A surface that mixes carboxylates with nonpolar side chains poses a chemical problem: covering the nonpolar groups releases water favorably, but covering a charge costs energy unless something replaces its hydration. The site on this target, a YdhG-like domain-containing protein from Gammaproteobacteria, presented such a mixture across helices and adjoining loops. The binder was a nanobody (VHH).

Target sequence: MKPASVEDYIASKPPNAQQRLRELQSYLRATVAEAQDLLKWGKPALVDDGILFVYAAAKNHISLHPTPSVVAQLQNQLGSHEYSENTIKFPINEPIPSTLVTTIAELRVFEKNSLGIKWR

Starting nanobody: QLQLVESGGGLVQAGGSLRLSCTASGSAEQMGWFRQGPGKEREFVAVIFLENGNIYYVDSVKGRFTISRDNAKNTLYLQMNSLKSEDTAVYYCAAQNPRISSKMYWGKGTRVTVSS

All structures and outcomes here were predicted by computation, and none was measured. Numbering runs sequentially along each chain and follows no antibody scheme. Each candidate was made from, and compared with, the best sequence so far, called the working design.

The first candidate carried S101->G, at a binder serine that only grazed the target's loop residue E34. It ranked worse. Glycine brushed target A33 and E34, and the neighboring binder S102 lost its hydrogen bond to E34. Glycine's extra backbone freedom may have loosened this binder loop.

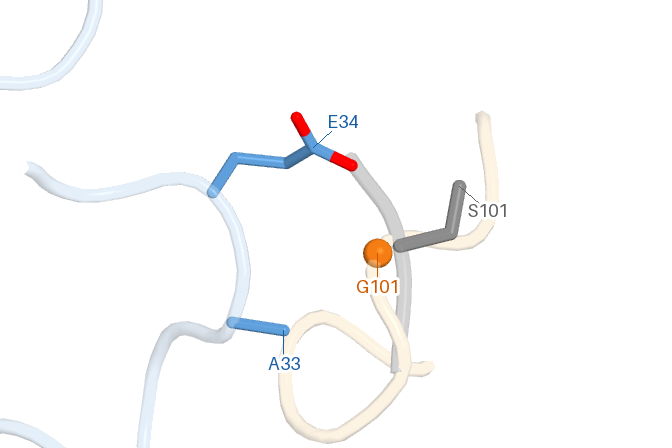
S101->G is shown near target A33 and E34, with the old side chain gray, the new one orange and target residues blue. Only one of the repeated predictions is pictured each time, with dashes for its possible hydrogen bonds; the text counts only contacts that most of the models share.

F49->R replaced a binder ring that lay against E106 and F110 on a target helix. The calculation strongly disfavored it. No reliable binding arrangement emerged, but a flexible, charged arginine was probably a poor substitute for an aromatic face beside F110.

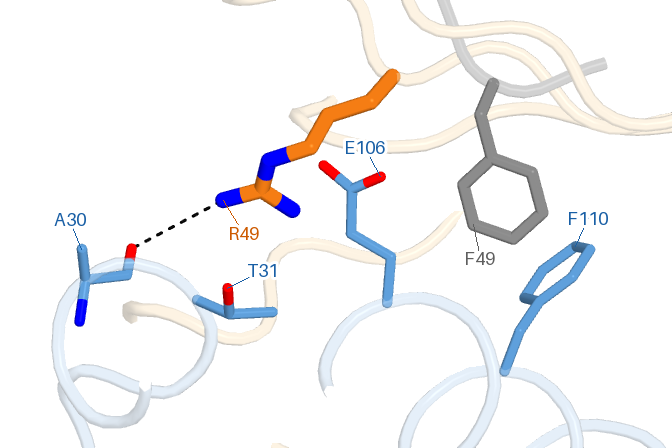
F49->R is shown with target A30, T31, E106 and F110.

S101->K put a positive charge on the serine at the edge of target E34. This candidate was far inferior by the score. The complex could not be modelled with confidence, so no contacts explained the result; a nearby opposite charge was evidently not enough.

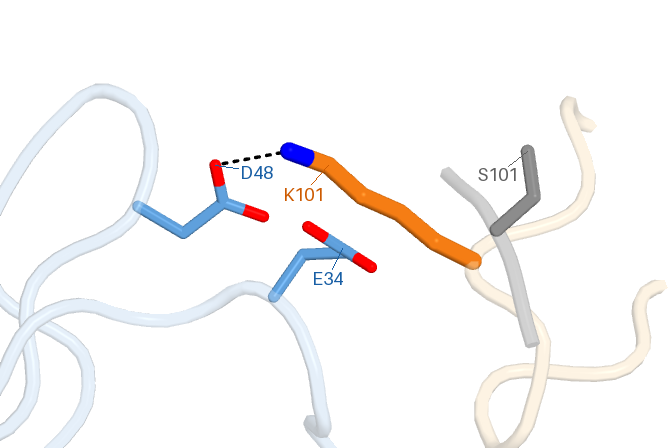
S101->K is shown with target E34 and D48.

F49->I exchanged the ring resting on target E106 and F110 for a branched aliphatic group. It ranked far worse. Isoleucine scarcely reached E106 and no longer met F110, although binder Q30 now touched F110 and binder S102 hydrogen-bonded to target D48. Hydrophobicity alone apparently could not replace the ring's reach and flat shape.

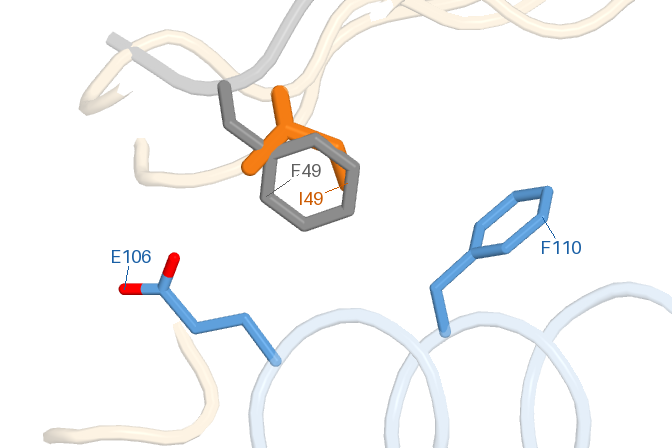
F49->I is shown beside target E106 and F110.

N52->D turned an amide that hydrogen-bonded to target E106 into a carboxylate. The ranking was essentially unchanged, and the starting sequence remained the working design. The bond gave way to a close approach of like charges, and the contacts did not explain why this cost so little.

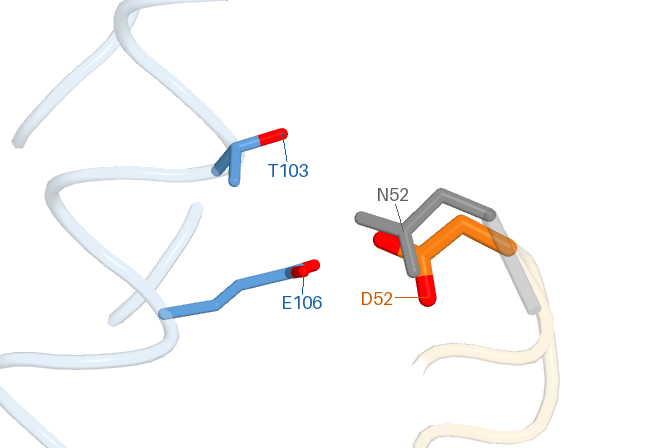
N52->D is shown near target T103 and E106.

E51->R reversed the charge of a binder residue that had no consistent contact with the target. The calculation favored it, and it entered the working design. Arginine formed a salt bridge with target E106, hydrogen-bonded to T103 and lay against T102 and E106. Elsewhere, binder Q30 met target F110, binder F49 reached target L107, and binder N52 bonded to target T103. A long cation probably suited this spot because it could span the threonines and pair with the carboxylate.

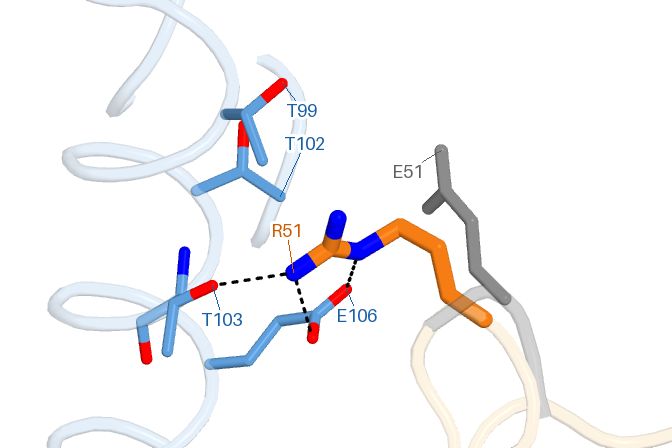
E51->R is shown with target T99, T102, T103 and E106.

With R51 in place, F49->I removed a ring that now touched target E106, L107 and F110. The candidate was inferior by the score. Isoleucine kept only E106, while binder Q30 gained a hydrogen bond to that residue's backbone and binder S102 one to target D48. The penalty was milder than before, but again suggested a need for the ring's broad nonpolar contact.

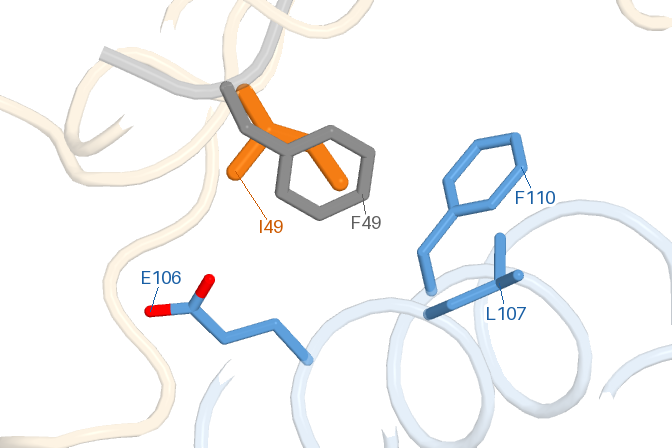
F49->I is shown with target E106, L107 and F110.

P98->L altered a proline that sat against target V109 and shared a main-chain hydrogen bond with target A33. It was computed to be very unfavorable. The nanobody had no dependable placement afterward. Proline restricts its own backbone, and that restraint may have held the loop in position for A33.

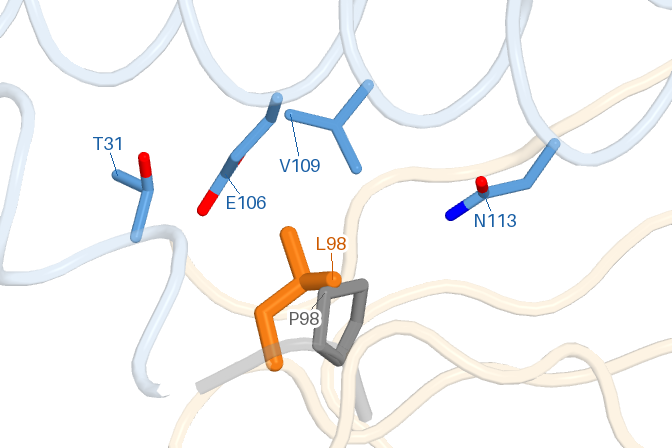
P98->L is shown among target T31, E106, V109 and N113.

R99->F replaced an arginine that salt-bridged to target E106, touched T31 and hydrogen-bonded to the backbone of A30. It ranked far worse. Phenylalanine leaned on target A30 and T31 but could make neither polar interaction, the likely source of the penalty. Other contacts rearranged, with binder F34 reaching target F110 and L115, without making up the loss.

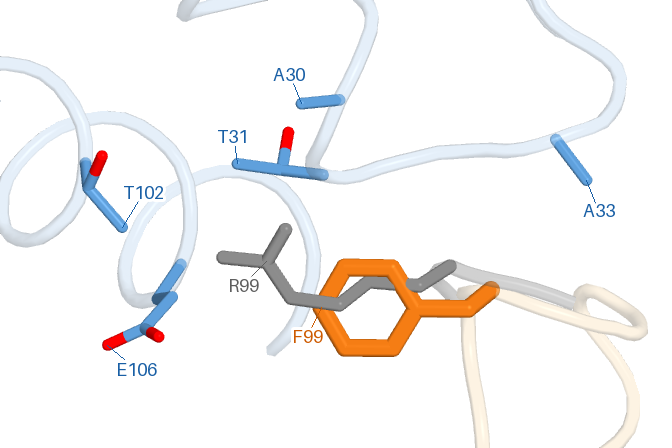
R99->F is shown with target A30, T31, A33, T102 and E106.

S101->G was then made in the R51 background, where the serine still only skimmed target E34. The calculation disfavored it. Glycine lightly touched target A33 and E34, and this time no neighboring bond was lost, leaving loop flexibility as a plausible explanation for both glycine results.

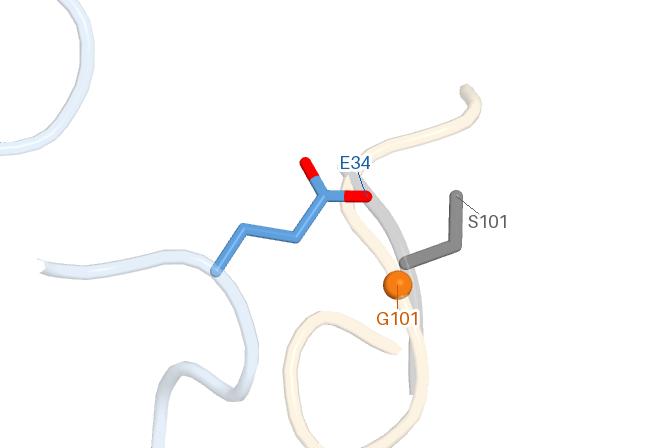
S101->G is shown next to target E34.

P98->F put an aromatic side chain in place of the proline that engaged target A33 and V109. By the score, it was far inferior. No trustworthy complex was predicted; added bulk and lost backbone restraint were both possible causes.

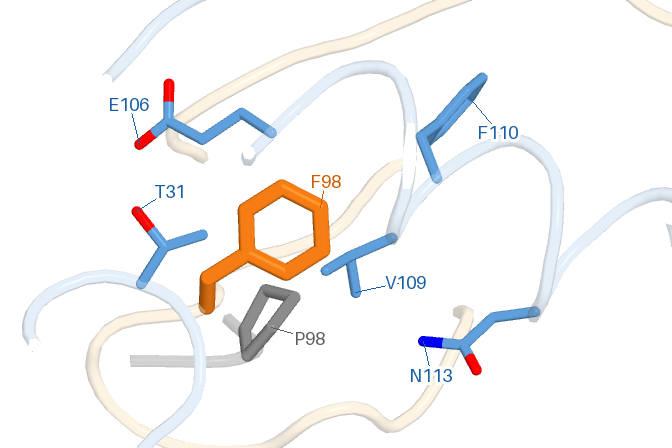
P98->F is shown among target T31, E106, V109, F110 and N113.

P98->V substituted a residue much nearer proline's size at the same contact with target A33 and V109. It was strongly disfavored by the calculation. Again the binding geometry was uncertain. That valine fared like leucine and phenylalanine pointed to proline's cyclic backbone more than to size alone.

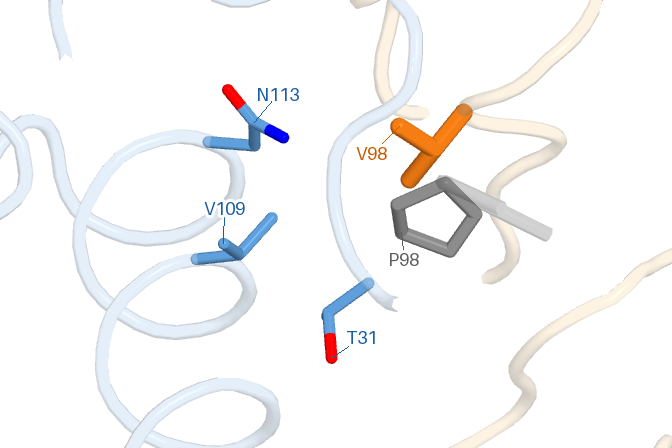
P98->V is shown with target T31, V109 and N113.

N52->S shortened the asparagine, which in the working design hydrogen-bonded to target T103. This ranked worse. Serine bonded to target E106 instead, while binder F49 lost target L107 and binder R51 lost target T102. Since the similarly sized aspartate had been tolerated, albeit before R51 arrived, side-chain length may have helped seat these neighbors.

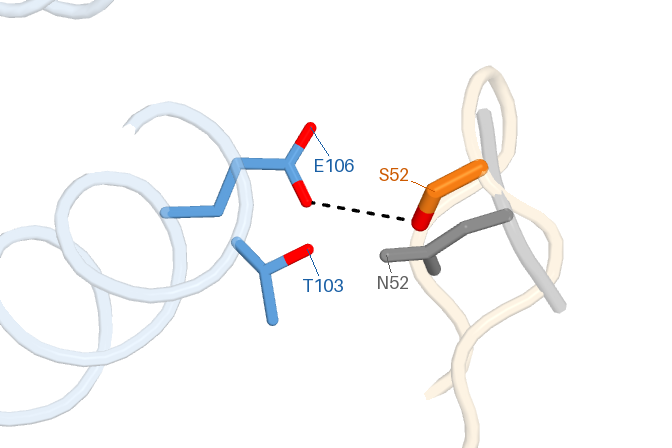
N52->S is shown near target T103 and E106.

Q30->W enlarged a binder glutamine that rested on target F110. The mutation was computed to be favorable and joined R51 in the working design. Tryptophan touched the same residue and acquired no new partners. Its broad indole presumably covered the phenyl ring better than a polar amide had.

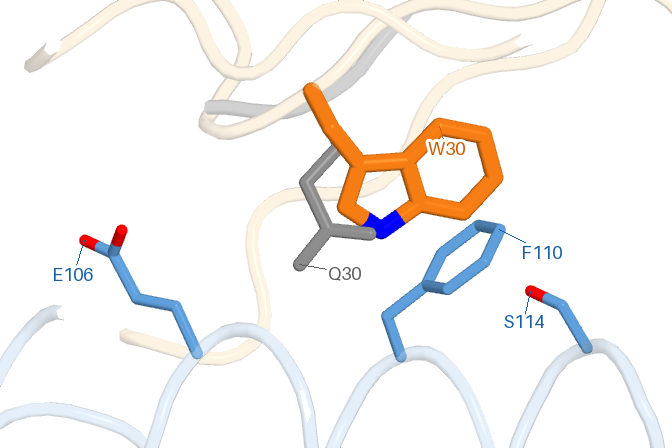
Q30->W is shown with target E106, F110 and S114.

E29->T removed a binder carboxylate that pressed against the like-charged target E106. The candidate was superior by the score and became the working design, retaining W30 and R51. Threonine kept the contact without the charge, so relief of repulsion was the likely benefit. Binder S102 also gained a hydrogen bond to target D48, while binder R51 lost its packing against E106 but kept the salt bridge.

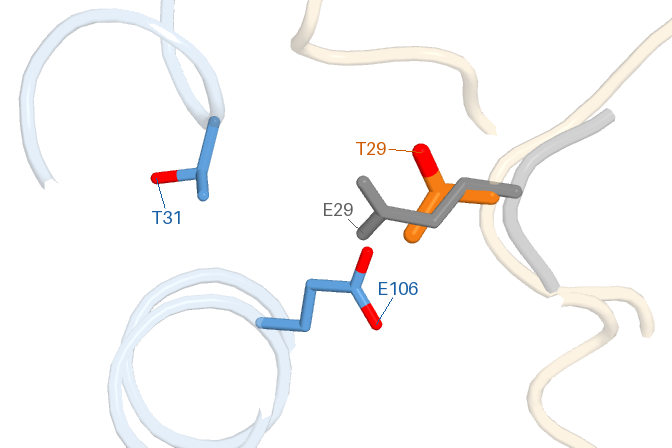
E29->T is shown beside target T31 and E106.

S102->R changed a serine that hydrogen-bonded to target E34 and D48, with its backbone also bonded to E34. The calculation showed no clear preference, so serine stayed. Arginine preserved the backbone bond, lay along E34 and formed salt bridges with both acids. The cost of desolvating and ordering a long side chain may have cancelled that gain.

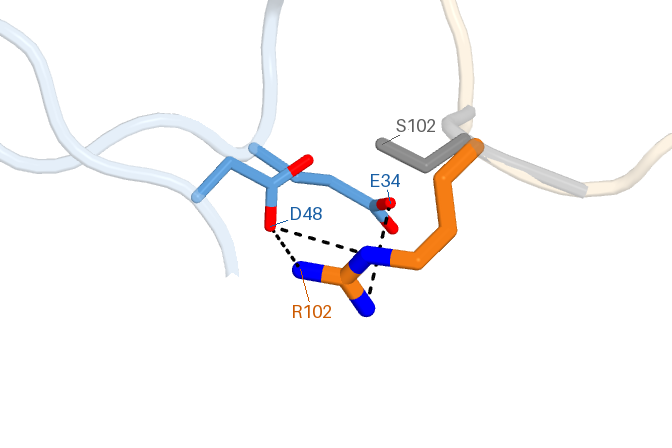
S102->R is shown with target E34 and D48.

T29->R placed a cation where threonine touched target E106. It ranked far worse. Arginine hydrogen-bonded to the backbone of target T31 instead of pairing with E106, and the nanobody shifted. Despite some new contacts elsewhere, binder F49 lost target L107, and binder R51 lost target T102 and T103. The long side chain probably could not fit without displacing the surrounding interface.

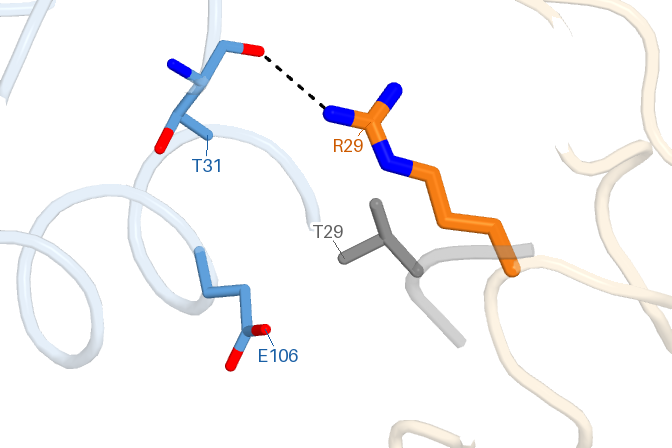
T29->R is shown beside target T31 and E106.

The best design overall was E29->T + Q30->W + E51->R, which ranked far better than the start and had a confidently predicted interface.

Final nanobody: QLQLVESGGGLVQAGGSLRLSCTASGSATWMGWFRQGPGKEREFVAVIFLRNGNIYYVDSVKGRFTISRDNAKNTLYLQMNSLKSEDTAVYYCAAQNPRISSKMYWGKGTRVTVSS

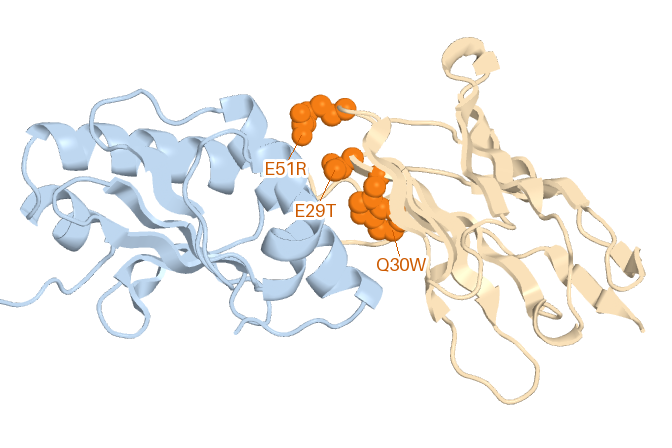
The whole final complex is shown with the target pale blue, the binder pale orange and the side chains that differ from the start as orange spheres.

For this target, the predictions favored a binder that satisfied the charge of E106 while covering the nonpolar surface around F110. Binder R51 and R99 supplied the salt bridges to target E106, each also hydrogen-bonding nearby. Binder position 29 did best with a small neutral threonine, ahead of both an acid and a long cation. Target F110 was best served by aromatic rings at binder positions 30 and 49, alongside binder F44 and V47, which were never varied.

Toward the target's loop residues A33, E34 and D48, the predictions favored proline at binder position 98 and serine at 101, and accepted either serine or arginine at 102. Beside target T103, asparagine at binder position 52 was preferred to serine. The changes to avoid, for predicted binding, were replacing the binder's P98, removing its ring at 49 or its arginine at 99, putting glycine at 101, and adding positive charge at 29, 49 or 101 merely because a target acid lay close by.